The target was a bacterial host attachment protein, or possibly one domain of it. Its site was largely helical, with small alanine and threonine side chains bordered by polar and charged residues.

Target sequence: MKPTKTCILVADGARARVYLNDGPGHGISELKQYAREIDLKASRDIDADRPGRTFDSGGQGRHAKEKPTDSQRHAKDEFARELAETINAAITAGEFDRLVLVAPPATLGDLRQHLSKQSAGKIHGEIAKNLTQAGDEEILAQLGSVLAV

The starting design was a minibinder of 71 residues: SERRRYEREYEANGERGEAFRRRLLERLRELRAEGTPRSRRAERRLARAASGDGESYTEREERLERLIRQQ

The two are predicted to dock like this:
Amino acid sequence: MKPTKTCILVADGARARVYLNDGPGHGISELKQYAREIDLKASRDIDADRPGRTFDSGGQGRHAKEKPTDSQRHAKDEFARELAETINAAITAGEFDRLVLVAPPATLGDLRQHLSKQSAGKIHGEIAKNLTQAGDEEILAQLGSVLAV
Amino acid sequence: SERRRYEREYEANGERGEAFRRRLLERLRELRAEGTPRSRRAERRLARAASGDGESYTEREERLERLIRQQ
């Protein structure tokens, strides 16, 4: 009998790791090709360094009035969207049978917004915690509430 | 309903659907393994295209096969 493959996404607004469980008692192993991280601070520095940013040729106020929180919010949403699209593609390709989401509530909401109906239908469990900085053993222990690892 | 239609299309695409899914997975794995900025941009584009809802199963396969060939 073919083992059930569970994708375990551990993420927040800036970092993500993916683990595989391929059967009860098999534990988890990281799929490092899925690991991703963004630098939320860099988006503001790029806008601030452009020559001429302090003027408006069209008569509008400065475009530099765009706030750092607006740029970071966009970056976090785009990060969640790209994570979801990566998961959706993996599900479409038949790489995983089930999905477990481990993320803070805001990130869970963002992910659910961008997951396809096919992927959402494969959600086996959710853990509303930021475990992106946790070691593998803590992640494994937390998974016991939603998955026979 | 539309859900039952998608399920019938999925079943009707048995061996062809499996071959398509295998090609897609292989291409995604290749792009992830390469790890260059160019390959990561290609992976994001393919993943976005593979992420769609609302298409028939056949329409999605045709669109994605075109993208796989272009890469």

The binder's second helix lay against target A89, T92 and A93 and reached E95, Q33 and Y34. Its third helix met target E85, N88, A89 and T92, and the following loop touched target S116 and K117. All structures and binding effects described here were predicted by computation, and none was measured. Each mutant was compared with the parent sequence, meaning the best design up to that point.

The first mutant was A47V/G52P. Binder A47, in the third helix, grazed target E85, T86 and A89, while loop residue G52 had no steady target contact. The modelled interaction got much weaker, and the parent sequence was kept. The binder could not be placed confidently on the target, and either substitution could have been responsible.

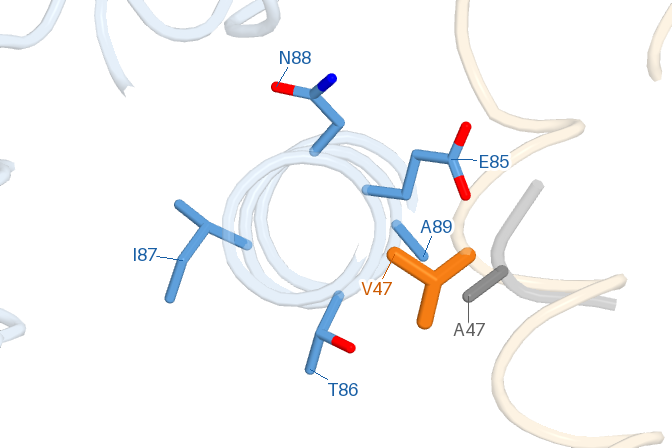
Binder A47V beside target E85, N88 and A89, with the old side chain in gray, the new one in orange and target residues in blue. Dashes in these pictures mark polar contacts in a single prediction; the text follows the consensus of the predictions, so the two can differ.

A47V/S56T paired the same replacement of the lightly touching alanine with a change at binder S56, a loop residue without a target partner. This mutant came out far ahead in the prediction and became the parent sequence. V47 packed against target E85 and A89, while T56 made no lasting contact. Binder L28 lost its packing on target A89, as did binder R48 on E85. Valine plausibly filled the space better than alanine, although its contribution was not separated from that of S56T.

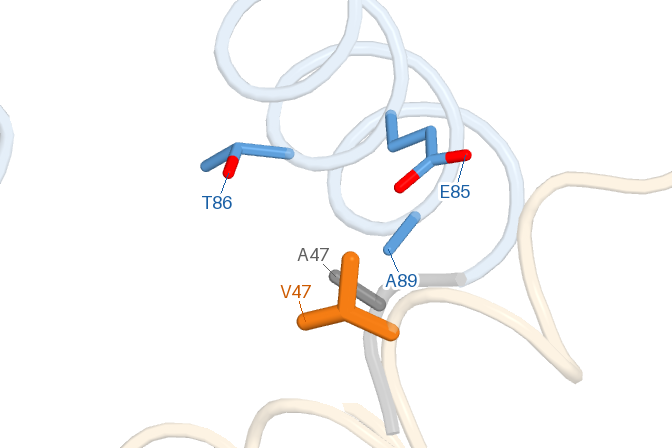
Binder A47V with target E85, T86 and A89.

G52P was then made alone, at the loop glycine that had no regular contact with the target. It was predicted to be severely damaging and was dropped. No reliable pose emerged, as in the earlier mutant containing it. Glycine allows backbone angles that proline cannot adopt, so the turn out of the third helix may have been distorted.

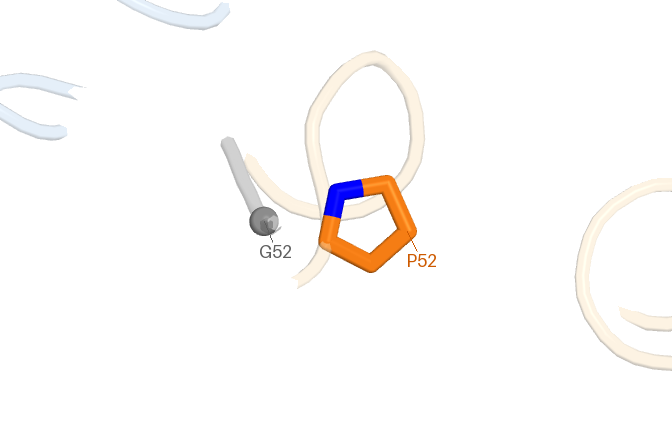
The G52P substitution in the binder's loop.

R45A shortened a third-helix arginine that did not steadily engage the target. The mutant fell far behind the parent sequence in the prediction, and its placement was uncertain. The contacts did not explain this loss.

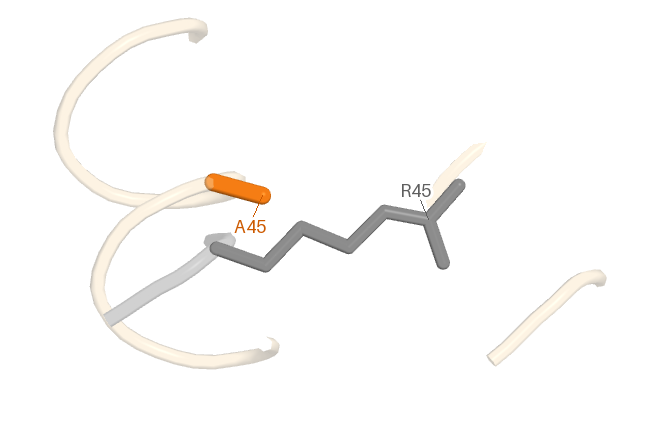
The R45A substitution in the binder's third helix.

E2D changed a glutamate near the start of the binder's first helix, also without a consistent target contact. It was predicted to be tolerated, with essentially no change, and the parent sequence stayed. D2 found no partner either, as might be expected when the same charge was kept outside the interface.

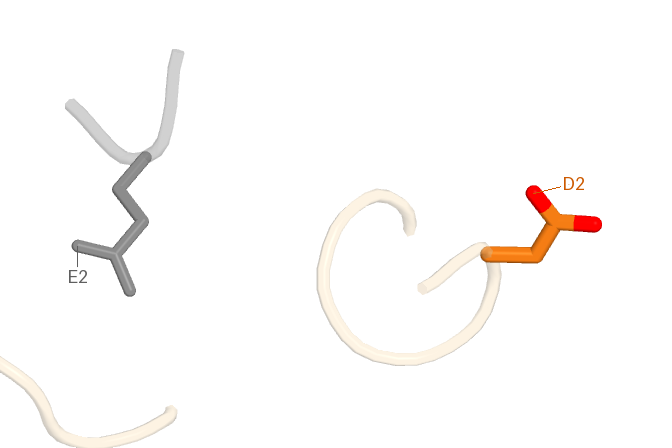
The E2D substitution in the binder's first helix.

S51V replaced a third-helix serine that rested against target E85 and N88 and hydrogen-bonded to N88. The modelled interaction became far weaker, leaving no dependable pose. Valine lacks a hydroxyl and branches next to the backbone, so it probably gave up the hydrogen bond while crowding the target helix.

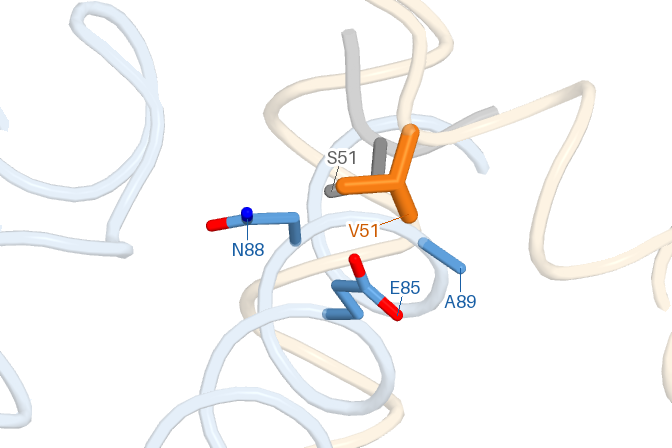
Binder S51V next to target E85, N88 and A89.

In Y6V, the residue replaced was a first-helix tyrosine lying against target Q118. The prediction put this mutant far behind, with no convincing arrangement of the complex. Valine may have been too short to reach Q118, and it is also relatively unfavorable in helices.

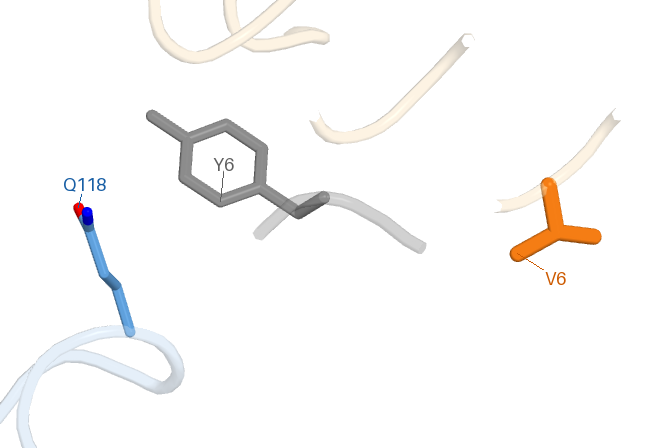
Binder Y6V and target Q118.

V47Q/R60V altered both the valine packed on target E85 and A89 and a fourth-helix arginine hydrogen-bonded to target T92. Together the substitutions were predicted to be highly damaging, and the binder had no well-defined position. A longer, polar residue at 47 could have spoiled the packing, and valine at 60 removed both reach and charge, but the effects could not be separated.

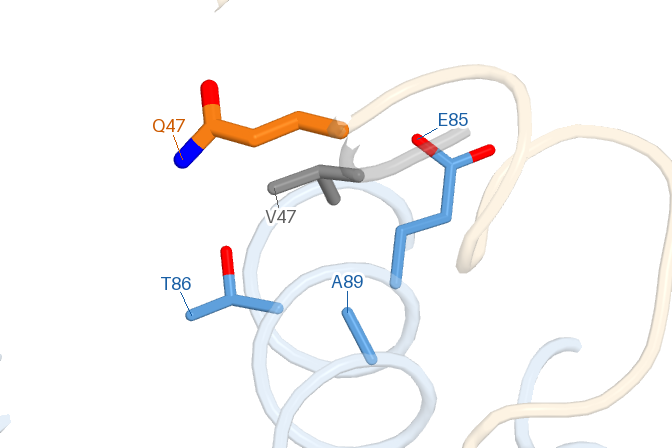
Binder V47Q with target E85, T86 and A89.

R60Y changed only the arginine that bonded to target T92. The modelled interaction was again much weaker, and no trustworthy pose was found. Position 60 was therefore sensitive by itself. Although tyrosine can form hydrogen bonds, its rigid, neutral ring seemed a poor replacement for a flexible, positive side chain.

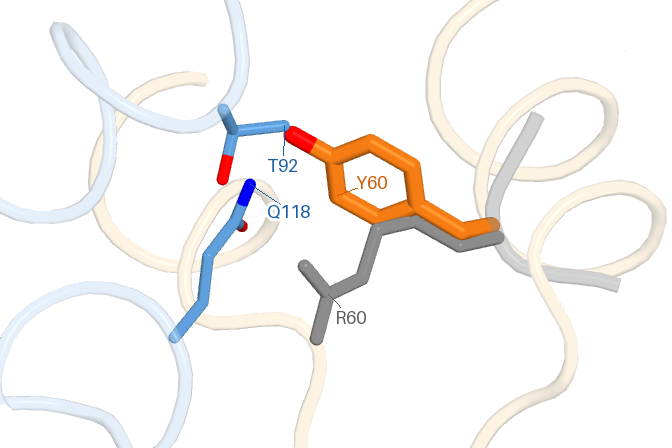
Binder R60Y near target T92 and Q118.

R48Y replaced a third-helix arginine with mixed surroundings: it formed a salt bridge with target E85 but sat near the like charge of target R81. This mutant came out far behind in the prediction. Y48 only brushed E85, and the binder shifted on the target. Losing the salt bridge probably cost more than was gained by relieving the repulsion.

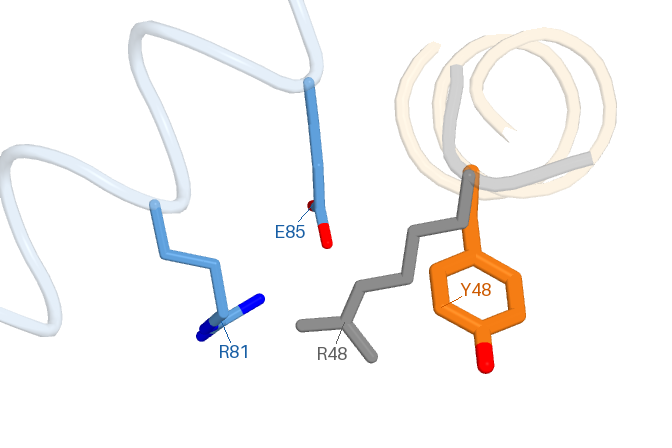
Binder R48Y with target R81 and E85.

L24Q/L64H put polar residues in place of two leucines. Binder L24, in the second helix, sat against target T92 and A93, and L64, in the fourth, made only glancing contact with T92. The pair was predicted to be very damaging, and the complex could not be modelled with confidence. Nonpolar packing may have suffered at the interface or between the binder's own helices, through either substitution or both.

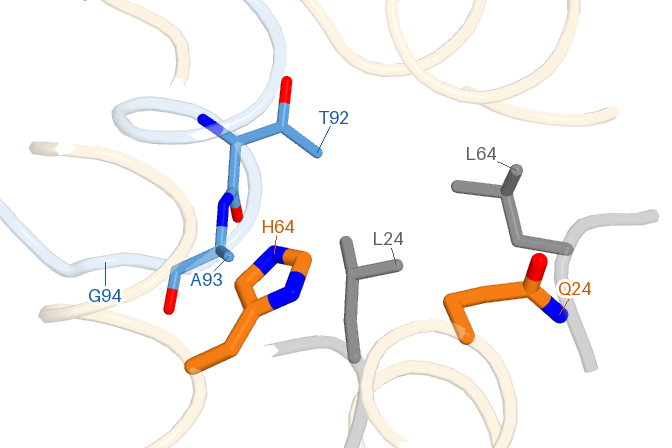
Binder L24Q/L64H around target T92, A93 and G94.

Y10A removed the ring and hydroxyl of a first-helix tyrosine that packed on target T92 and hydrogen-bonded to the backbone of target I91, T92 and G94. The modelled interaction weakened sharply. A10 kept no steady contact with the target. The tyrosine had likely anchored the binder at the end of the target helix, where backbone groups lack their usual helical partners.

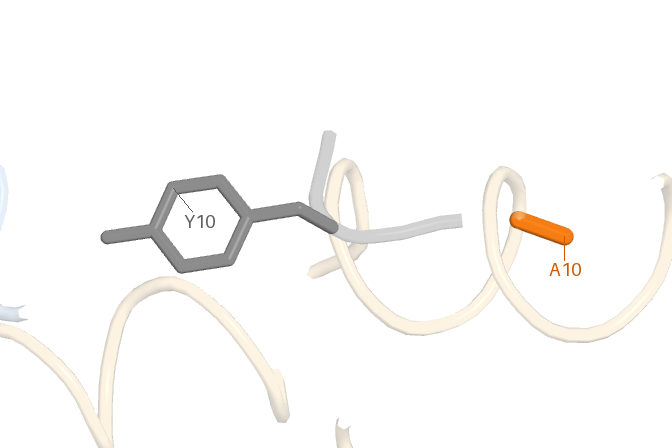
The Y10A substitution in the binder's first helix.

S51I returned to the serine that touched target E85 and hydrogen-bonded to N88. It finished far behind the parent sequence in the prediction, without a credible pose. Isoleucine shares valine's branching and lack of a hydroxyl, which supported the idea that this position needed a small polar residue. Neither mutant distinguished added bulk from the lost bond.

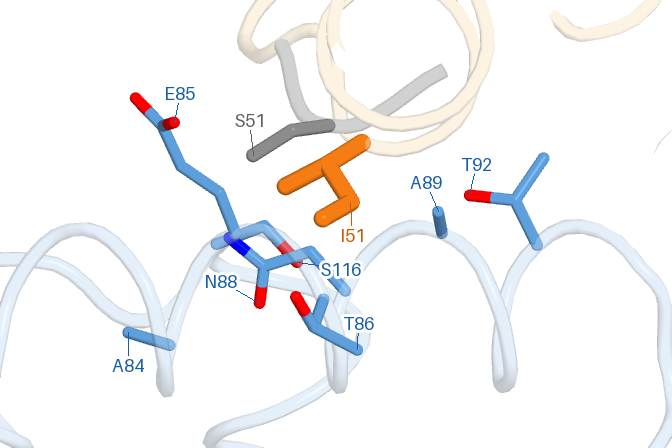
Binder S51I among target residues including E85, N88, A89 and T92.

A50Y/D53W introduced two large aromatic residues. Binder A50, in the third helix, nestled against target A89 and T92, with a hydrogen bond from its backbone to T92. Binder D53, in the loop, touched target S116 and K117 and bonded to the K117 backbone. The modelled interaction got far weaker, and the binder's placement became unreliable. A tyrosine in the alanine's close-fitting position was a plausible cause, though the tryptophan could also have interfered.

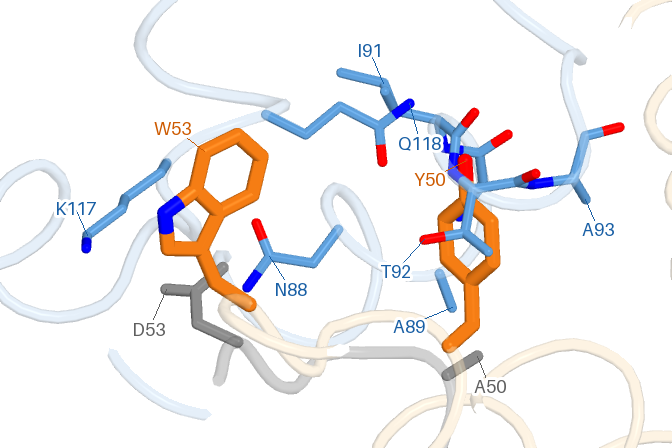
Binder A50Y/D53W with target residues including A89, T92, K117 and Q118.

R60K exchanged the arginine hydrogen-bonded to target T92 for lysine. It was predicted to be strongly advantageous and joined A47V/S56T in the parent sequence. K60 only skimmed T92, so the hydrogen bond was evidently dispensable. Set beside the tyrosine and valine mutants, this suggested that a flexible, positive side chain was what mattered. The contacts did not show why lysine did so much better than arginine.

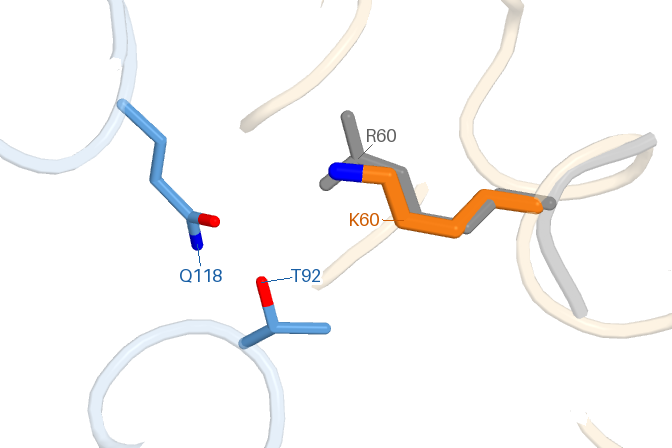
Binder R60K near target T92 and Q118.

S51V was repeated in this new parent sequence, where the serine still lay against target E85 and N88 and bonded to N88. Once more the mutant came out far behind in the prediction, with no settled pose. Lysine at binder position 60 had apparently not eased the need for a small polar residue at 51.

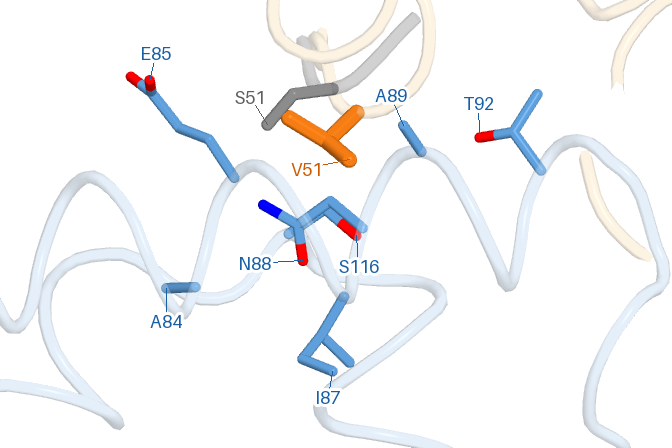
Binder S51V with nearby target residues including E85, N88, A89 and T92.

D53A trimmed the loop aspartate that contacted target S116 and K117 and hydrogen-bonded to the K117 backbone. The modelled interaction got stronger, and the substitution was kept. A53 had no persistent target contact, but binder Y10 regained a hydrogen bond to the target T92 backbone, seen earlier but missing from the immediate parent. Releasing the loop may have let the binder settle better around T92. A small side chain would allow that more readily than the tryptophan tried before.

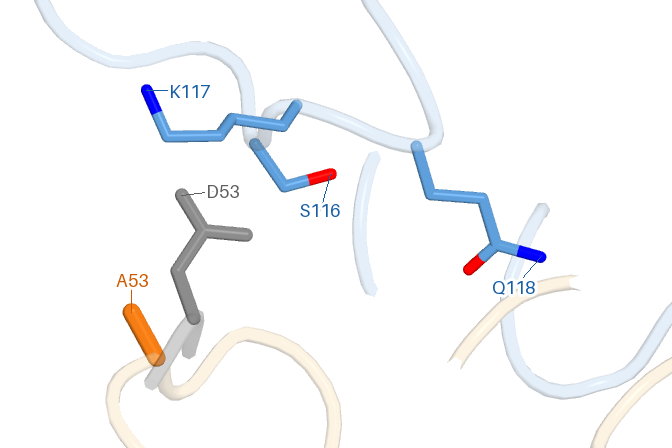
Binder D53A beside target S116, K117 and Q118.

The best design overall carried A47V/D53A/S56T/R60K. It came out far ahead of the starting design in the prediction, and its interface was modelled with confidence.

Final sequence: SERRRYEREYEANGERGEAFRRRLLERLRELRAEGTPRSRRAERRLVRAASGAGETYTEKEERLERLIRQQ

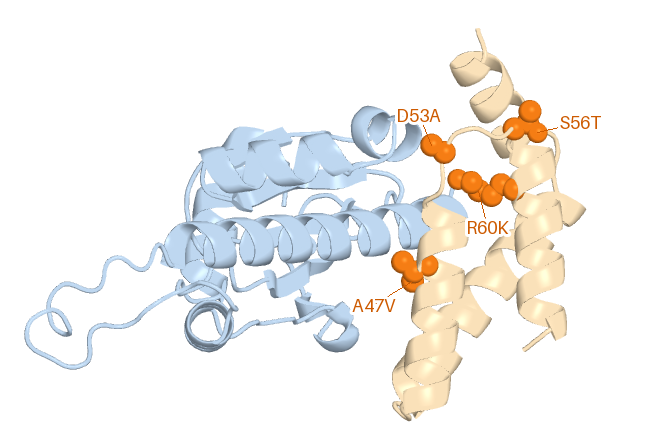
The whole final complex, with the target in pale blue, the binder in pale orange and side chains that differ from the start as orange spheres.

The predictions favored a binder that covered target A89, T92 and A93 with closely fitting nonpolar side chains: leucine at binder positions 24 and 25, valine at 47 and alanine at 50. The evidence for 24, 47 and 50 came from paired substitutions, and that for 25 from the structure alone. Around this patch, single substitutions supported binder Y10 for bonding to the backbone at the end of the target helix, Y6 against target Q118, a small hydroxyl-bearing S51 at target N88, and a positive R48 opposite target E85. In the final model, binder R3, R21, R29 and R32 also met target K117, A93, E95 and Q33 with Y34, respectively, but were never varied.

At the margins, the predictions preferred lysine at binder position 60 and alanine at 53, even though each gave up a direct hydrogen bond. They also favored keeping binder G52 and R45, despite their lack of steady target contacts. The changes they most clearly disfavored were branched nonpolar residues at 51, proline at 52, tyrosine at 48 or 60, alanine at 45, and small side chains in place of the tyrosines at 6 and 10.